# Antibody substitutions against a DUF3874 protein

The target is a DUF3874 domain-containing protein from Segatella copri, and the sequence may cover just one domain.

Target sequence: MDKKFEQISPIKQCFLQVFEPASTPEMGEYLMAAAIFDILKQKFGSSLQVSRIQKLGRELQNIEGLKNQRTRFGTEYLVVRK

Starting antibody Fv: VH: EVQLVQSGAEVKKPGASVKVSCKASGYNILYHPIYWVRQAPGQGLEWIGEIFLLEDLTNFNEKFKSRATLTVDTSTSTAYLELSSLRSEDTAVYYCARGSNMAYWGQGTLVTVSS VL: DIQMTQSPSSLSASVGDRVTITCKASQNVNDQLAWFQQKPGKAPKGLIYSASTLQSGVPSRFSGSGSGTDFTLTISSLQPEDFATYYCQQSYSSQDTFGQGTKVEIK

This is the structural model for those sequences.
Amino acid sequence: MDKKFEQISPIKQCFLQVFEPASTPEMGEYLMAAAIFDILKQKFGSSLQVSRIQKLGRELQNIEGLKNQRTRFGTEYLVVRK
Amino acid sequence: EVQLVQSGAEVKKPGASVKVSCKASGYNILYHPIYWVRQAPGQGLEWIGEIFLLEDLTNFNEKFKSRATLTVDTSTSTAYLELSSLRSEDTAVYYCARGSNMAYWGQGTLVTVSS
Amino acid sequence: DIQMTQSPSSLSASVGDRVTITCKASQNVNDQLAWFQQKPGKAPKGLIYSASTLQSGVPSRFSGSGSGTDFTLTISSLQPEDFATYYCQQSYSSQDTFGQGTKVEIK
């Protein structure tokens, strides 16, 4: 089993089951952090082990290749939904 | 595919109200802000406001704040702009657009205010 | 409010020309600036957001640059479908504002 998998938080694991980082806007779309959180909470519930969006943002920062941008409603991430 | 389809043209008298609808398809309207912009004949673009239902957040151009209402009905996937106390200078094409860089726009709704 | 002033208000150009449109903000807007294209009777179309990021499906002849108060939209080689009106928009403040528009006409 990949040793890196043992270090990945429940949030990152749940995220990667639903989403992939997109390399360009043509390959995916920007999705608000709040929307990502809501989608993950609906799919995984308590298994997500996070109740606050700020923790989601911190964990997503550690995902290689996941682009983001700021908006007045918060941060958006460039994703493809699996 | 993402689409925003707006309600048809309206003719109103001064003092009346209008409610423009914007039906979203191809995505979940809860997860993206909706922008409202208008364009008077021969004029440029004017921002009216925006709504992000998931966060219960609404922002208005101060010019319209006392007369405008923005709502979203997730059961019908439809956003609404209501503008009250209409004046002749409110004659314009009204557009909705999906937030997140405004890549998707409705076709526009002409509202004509005349006596 | 942050006023957005476009220059020029209109211009005439030929197919193949390099076209430059400027947008000046009355106050700092960081990189929170977008560019739109609009043809008569049509909804606006997004070209560039965050000052320099090209919208999906927009040809690479379009580019944006600048930050703070001075921004530029460049069309490196004008094509027949590029004759339109172009608008800049800031979304930095709580009050979005658009420039007055720049009409690009065939020479």
């Amino acid at each position: 089993m990949d040793k890196k998998f043992e270090q990945i938080s429940p949030i990152k694991q749940c995220f990667l089951q639903v989403f992939e980082p997109a390399s360009t806007p043509e390959m995916g779309e920007y999705l608000m952090a709040a929307a990502i959180f809501d989608i993950l909470k609906q799919k995984f519930g308590s298994s997500l082990q996070v109740s606050r969006i700020q923790k989601l943002g911190r964990e997503l920062q550690n995902i290689e290749g996941l682009k983001n941008q700021r908006t007045r409603f918060g941060t958006e991430y460039l994703v493809v939904r699996k | 595919e993402v689409q925003l389809v707006q309600s048809g043209a309206e003719v109103k008298k001064p003092g009346a109200s209008v409610k423009v609808s914007c039906k979203a398809s191809g995505y979940n309207i809860l997860y993206h802000p909706i922008y409202w912009v208008r364009q008077a004949p021969g004029q440029g673009l004017e921002w009216i406001g925006e709504i992000f239902l998931l966060e219960d957040l609404t922002n208005f151009n101060e010019k319209f704040k006392s007369r405008a209402t923005l709502t979203v009905d997730t059961s019908t996937s439809t956003a609404y702009l209501e503008l009250s106390s209409l004046r002749s200078e409110d004659t314009a094409v009204y557009y909705c657009a999906r937030g997140s860089n405004m890549a998707y726009w409705g076709q526009g709704t002409l509202v004509t205010v005349s006596s | 409010d942050i006023q957005m002033t476009q220059s020029p208000s209109s211009l005439s150009a030929s197919v193949g020309d390099r076209v430059t449109i400027t947008c000046k903000a009355s106050q700092n807007v960081n990189d929170q600036l977008a560019w739109f294209q609009q043809k008569p009777g049509k909804a606006p179309k997004g070209l560039i957001y965050s000052a320099s990021t090209l919208q999906s499906g927009v040809p690479s002849r379009f580019s944006g640059s600048g930050s703070g108060t001075d921004f530029t939209l460049t069309i490196s080689s004008l094509q027949p479908e590029d004759f339109a009106t172009y608008y800049c928009q800031q979304s930095y403040s709580s009050q979005d504002t658009f420039g007055q528009g720049t009409k690009v006409e065939i020479k």

The target's site spans helical residues (P25, E26, A34, A35, D38, I39, Q42), strand residues (E29 to M32, Q69, R70, F73, E76) and the loop residue R72. Antibody residues are marked VH or VL and numbered sequentially along each chain.

All structures and binding effects here are a prediction model's presumably reasonable guesses, not measurements. Each variant is built on and compared with the reference, the best design so far.

## 1. VH position 33

Would P to W at VH position 33 disrupt binding?

Result: Yes, predicted binding weakens. In CDR-H1, the proline rests against target F73, whereas the tryptophan variant has no reliable pose. Its large rings may not fit. The starting design remains the reference.

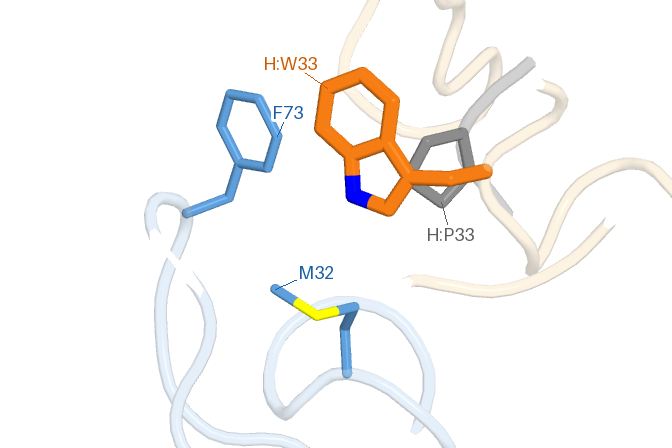
P to W at VH position 33 beside target M32 and F73, with the old side chain gray, the new one orange and target residues blue. In every panel, a dashed line is a polar contact in that particular model; only those that persist from model to model count as bonds in the text.

## 2. VH positions 52 and 54, VL position 49

Is there a binding penalty from F to Y at VH position 52, L to K at VH position 54 and Y to Q at VL position 49?

Result: Yes, a large predicted penalty. Originally, VH F52 contacts target M32 and F73, VH L54 covers A34, A35 and D38, and framework VL Y49 meets Y30 and Q69. The variant docks uncertainly. Losing nonpolar surface could matter, but no substitution can be singled out.

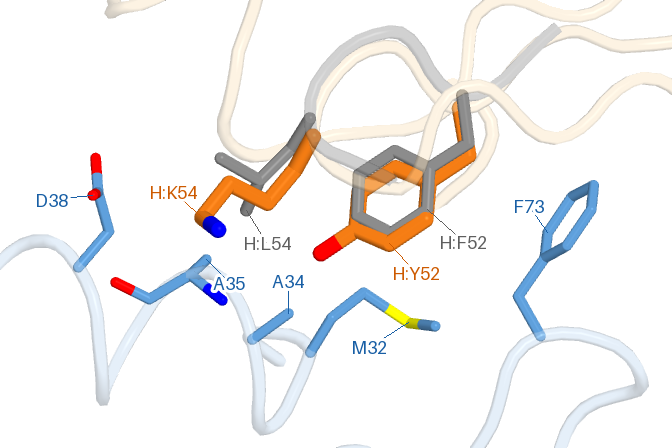
F to Y at VH position 52 and L to K at 54, near target M32, A34, D38 and F73.

## 3. VL position 94

Can I order S to G at VL position 94 without worrying about losing binding?

Result: No, binding is predicted to drop sharply, and the pose becomes uncertain. This CDR-L3 serine only grazes target R72, so contacts do not explain the loss. It may support the loop's shape.

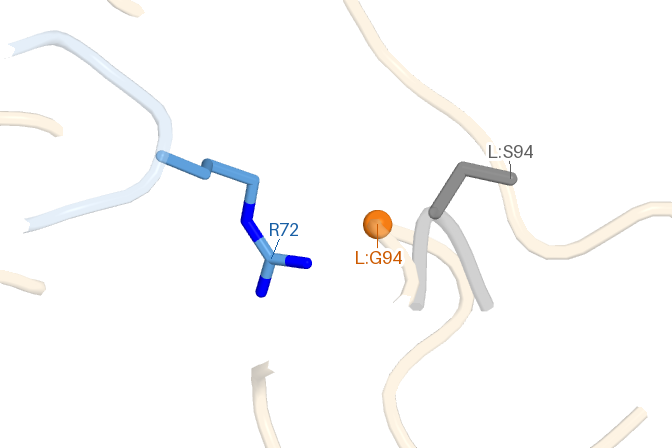
S to G at VL position 94, overlaid on the reference pose near target R72.

## 4. VH positions 31, 32 and 35

Would Y to K at VH position 31, H to G at 32 and Y to I at 35 disrupt binding?

Result: Yes, severely in the model. VH Y31 lies against target A35, D38 and I39 and hydrogen-bonds to D38 and Q42. VH H32 touches L31, and VH Y35 brushes R72. With these rings gone, no dependable pose emerges, though their separate roles are unresolved.

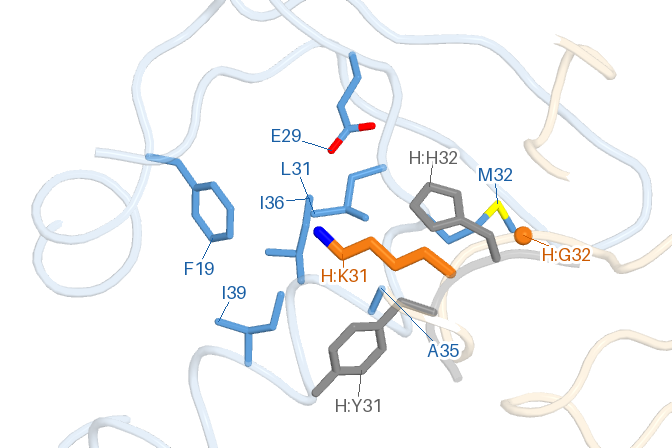
Y to K at VH position 31 and H to G at 32, overlaid on the reference pose near target L31, A35 and I39.

## 5. VH positions 31 and 59, VL position 94

Any binding penalty from Y to P at VH position 31, N to Y at VH position 59 and S to A at VL position 94?

Result: Yes, the computed penalty is heavy, and placement is unreliable. Proline cannot make the tyrosine's side-chain hydrogen bonds. VH N59 only skims target R72 and F73, and VL S94 skims R72, yet either substitution could contribute.

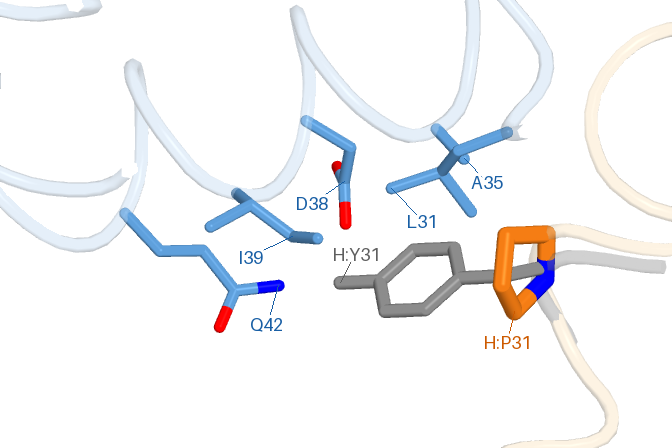
Y to P at VH position 31, overlaid on the reference pose near target A35, D38, I39 and Q42.

## 6. VH positions 32, 33 and 98

Can I safely order H to L at VH position 32, P to M at 33 and R to W at 98?

Result: No, expected binding falls steeply. The original residues meet target L31, F73 and E29, respectively, the last through a salt bridge from CDR-H3. The variant has no trustworthy pose. Crowding is plausible, but the cause is not isolated.

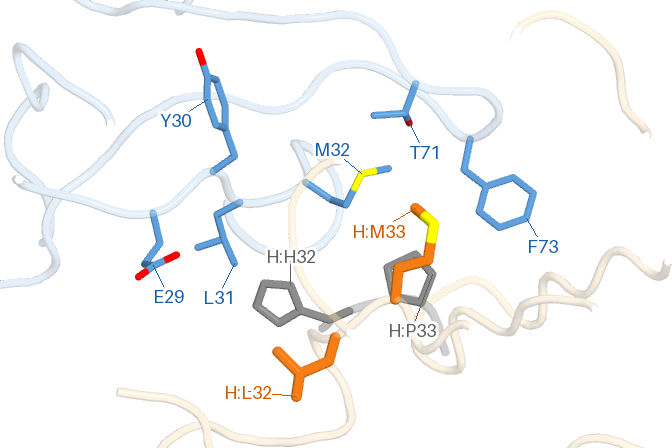
H to L at VH position 32 and P to M at 33, near target L31, M32 and F73.

## 7. VH positions 35 and 100, VL position 56

Would Y to D at VH position 35, S to N at VH position 100 and S to Y at VL position 56 disrupt binding?

Result: No, predicted binding looks undisturbed. VH D35 forms a salt bridge with target R72. VH N100 keeps the hydrogen bond to E76 and adds contact with T71, while VL Y56 keeps E26 but loses P25.

Elsewhere, VH R98 loses its bridge to target E29, and VL Y49 leaves Y30. Gains and losses may cancel, and the reference stays.

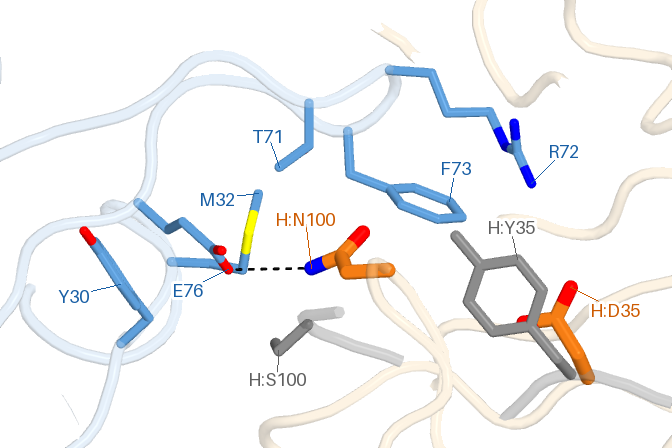
Y to D at VH position 35 and S to N at 100, near target T71, R72 and E76.

## 8. VH position 31

Does Y to M at VH position 31 carry a binding penalty?

Result: Yes, a large one is predicted, with no settled pose. Methionine is hydrophobic but lacks the flat ring and hydroxyl that tyrosine presents to the target helix around D38.

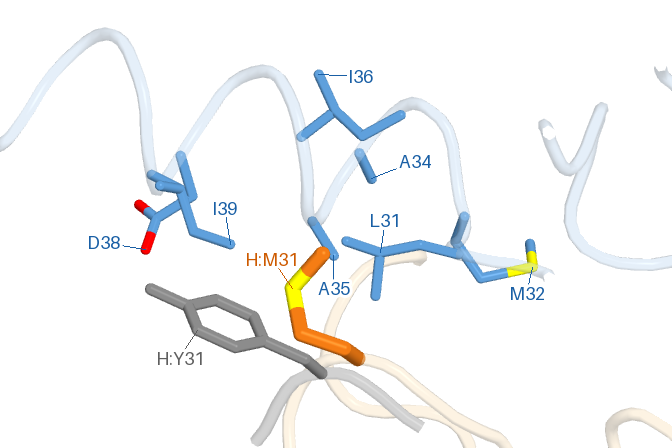
Y to M at VH position 31, overlaid on the reference pose near target A35, D38 and I39.

## 9. VH position 31

Can I order Y to L at VH position 31 without losing binding?

Result: No, modelled binding is much weaker, and docking is again uncertain. Leucine cannot hydrogen-bond through its side chain to target D38 or Q42. Hydrophobicity alone appears insufficient here.

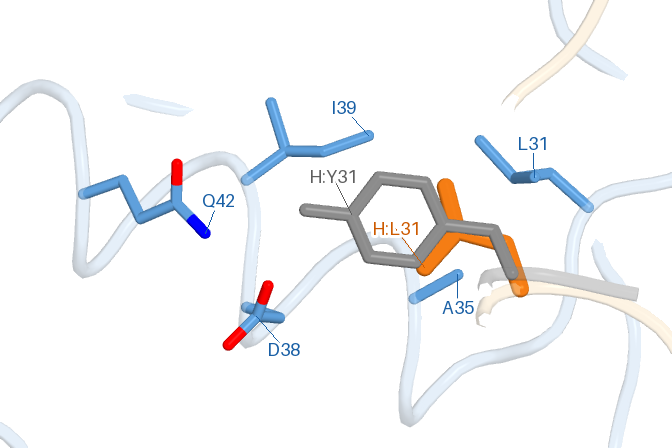
Y to L at VH position 31, overlaid on the reference pose near target D38, I39 and Q42.

## 10. VH positions 31 and 98, VL position 56

Would Y to H at VH position 31, R to P at VH position 98 and S to T at VL position 56 disrupt binding?

Result: Yes, the prediction is far worse, without a credible pose. Histidine has less reach than tyrosine, proline removes the charge facing target E29, and threonine adds bulk beside P25 and E26. Their effects cannot be separated.

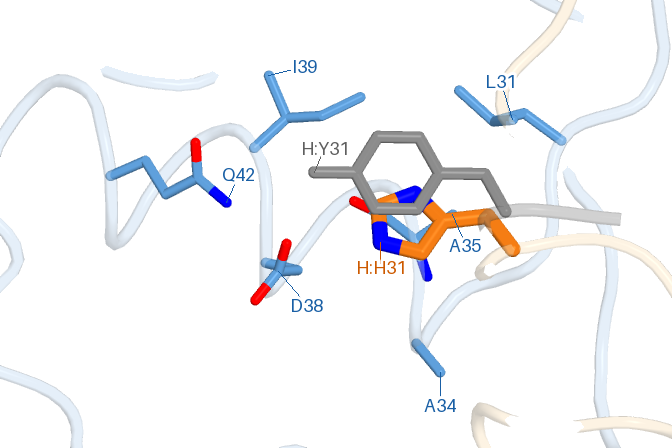
Y to H at VH position 31, overlaid on the reference pose near target D38, I39 and Q42.

## 11. VH position 31

Any binding penalty from Y to W at VH position 31?

Result: None is predicted, and no bonus either. Tryptophan still covers target A35 and I39 and hydrogen-bonds to D38, though the Q42 bond disappears. Alongside methionine and leucine, this suggests a need for a large aromatic hydrogen-bond donor. The reference keeps tyrosine.

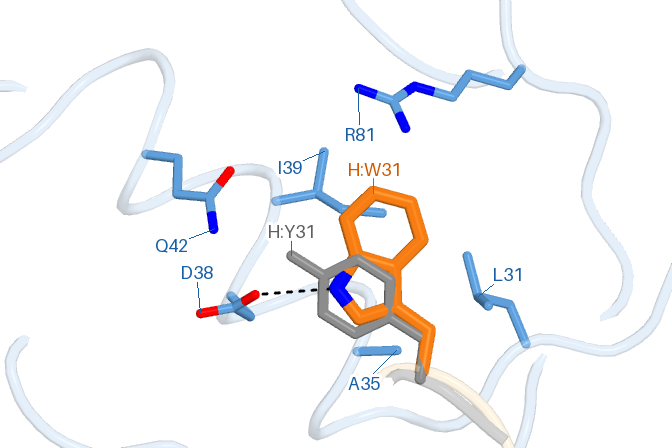
Y to W at VH position 31, near target A35, D38, I39 and Q42.

## 12. VH position 55

Can I order E to L at VH position 55 without worrying about binding?

Result: Yes, binding is expected to improve. The CDR-H2 glutamate touches target A34, whereas leucine meets F73. An uncharged side chain probably suits this nonpolar patch better. The gain comes even though VH R98 loses its bridge to target E29 and VL S56 leaves P25. This variant becomes the reference.

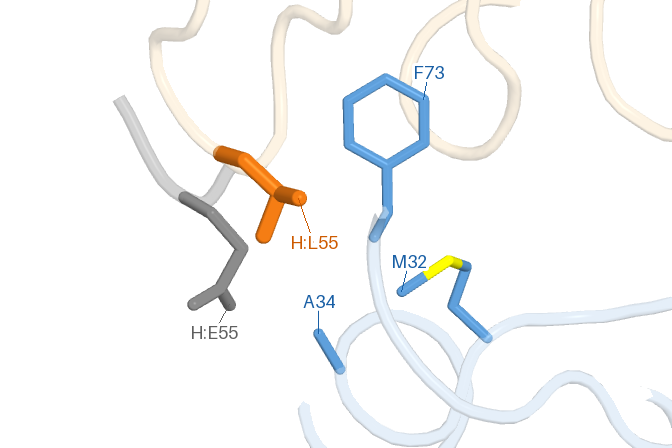
E to L at VH position 55, near target M32, A34 and F73.

## 13. VH position 33

Would P to M at VH position 33 disrupt binding?

Result: Yes, computed binding declines. Methionine keeps contact with target F73 and adds T71, and VH R98 regains E29. However, VH L55 shifts from F73 to A34, and VL Y49 loses Q69. Since tryptophan also fares worse, proline's compactness or rigidity may matter more than added contact.

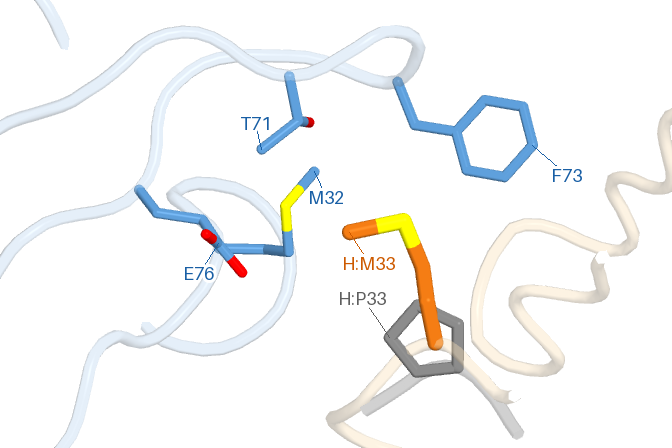
P to M at VH position 33, near target M32, T71 and F73.

## 14. VH position 52

Is there a binding penalty from F to Y at VH position 52?

Result: None; the model predicts a bonus. Both rings lie against target M32 and F73, so the contacts leave the gain unexplained. This casts suspicion on the other substitutions in variant 2, although that background differs. Tyrosine joins VH L55 in the new reference.

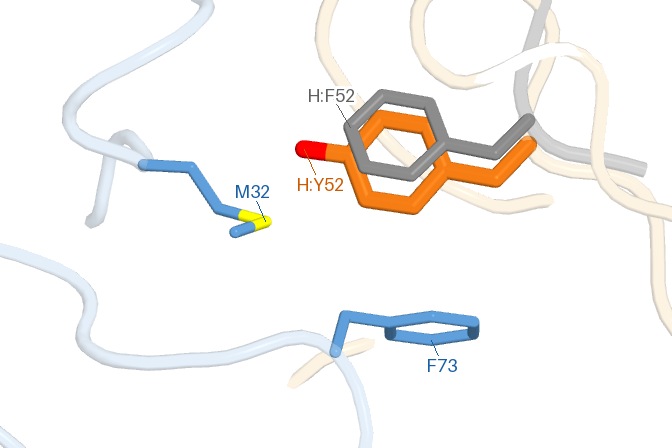
F to Y at VH position 52, near target M32 and F73.

## 15. VH positions 53 and 57, VL position 93

Can I safely order L to A at VH position 53, L to K at VH position 57 and S to G at VL position 93?

Result: Yes, predicted binding improves. VH position 53 has no lasting target contact with either residue. Lysine, with its long hydrocarbon stem, retains leucine's contact with target F73. Glycine preserves the hydrogen bond to R72, which comes from the backbone.

Elsewhere, VH P33 gains target M32, VL Y49 gains P25, VH L55 moves from F73 to A34, and VH Y35 loses a hydrogen bond to R72. Credit belongs to the set, which enters the reference together.

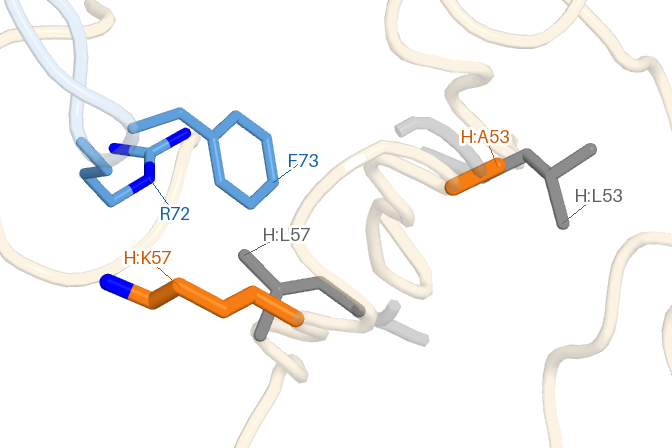
L to A at VH position 53 and L to K at 57, with target R72 and F73.

## 16. VH position 50

Would E to I at VH position 50 disrupt binding?

Result: Yes, modelled binding weakens. Isoleucine keeps contact with target F73 but gives up the salt bridge to R72. VH N59 gains a hydrogen bond to that arginine, apparently an inadequate replacement. VH P33 also loses M32 and F73 as VH L55 moves onto them. Glutamate stays.

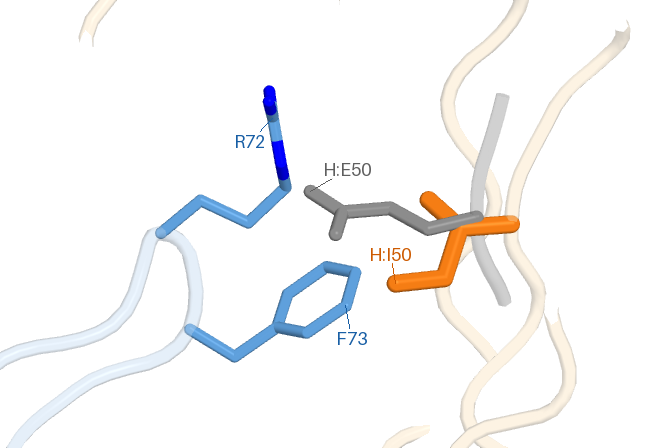
E to I at VH position 50, near target R72 and F73.

## 17. VL position 56

Any binding penalty from S to N at VL position 56?

Result: Neither penalty nor bonus is predicted. Both small polar residues touch target E26 from CDR-L2, so the exchange probably alters little. The reference is unchanged.

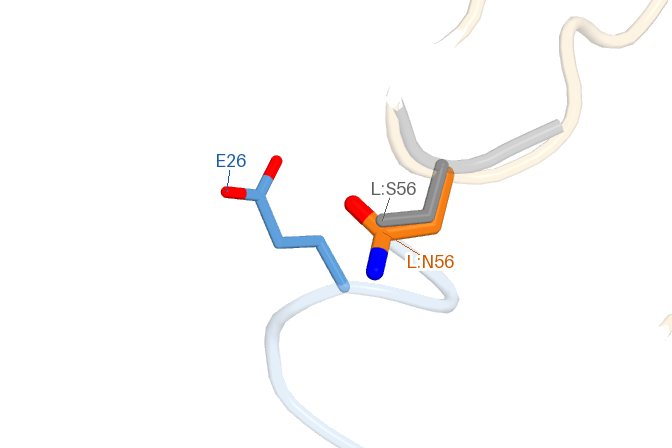
S to N at VL position 56, beside target E26.

## The final design

Variant 15 is best overall, with a confidently modelled interface and far better predicted binding than the start. It carries VH Y52, A53, L55 and K57, plus VL G93.

Final sequences: VH: EVQLVQSGAEVKKPGASVKVSCKASGYNILYHPIYWVRQAPGQGLEWIGEIYALLDKTNFNEKFKSRATLTVDTSTSTAYLELSSLRSEDTAVYYCARGSNMAYWGQGTLVTVSS VL: DIQMTQSPSSLSASVGDRVTITCKASQNVNDQLAWFQQKPGKAPKGLIYSASTLQSGVPSRFSGSGSGTDFTLTISSLQPEDFATYYCQQSYGSQDTFGQGTKVEIK

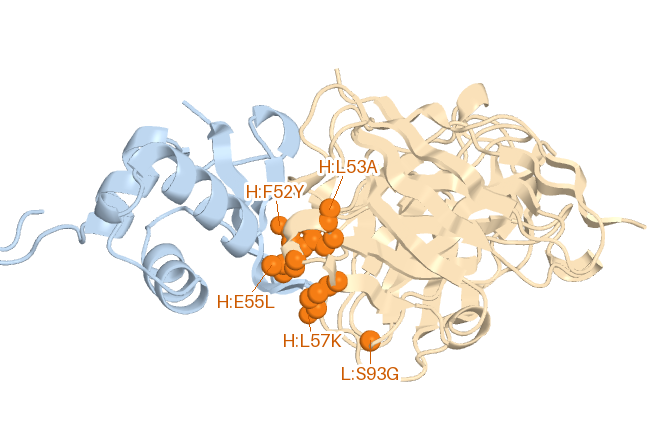
The final complex, with the target pale blue, the antibody pale orange and side chains that differ from the start as orange spheres.

## What the target wants

The predictions favor a large aromatic hydrogen-bond donor, Y or W, at VH position 31 against the target's D38 helix. Around target M32, A34 and F73, they favor compact VH P33, aromatic VH Y52 and nonpolar VH L55. Target R72 appears to want negative charge: VH E50 supplies it, alongside VL D96 and backbone hydrogen bonds from VL positions 91 and 93, though VL D96 itself is untested.

The predictions argue against aliphatic residues at VH position 31, bulkier ones at VH position 33, removing the acid at VH position 50, and glycine at VL position 94. VH L54 and VL Y49 are prudent to keep, although neither is tested alone.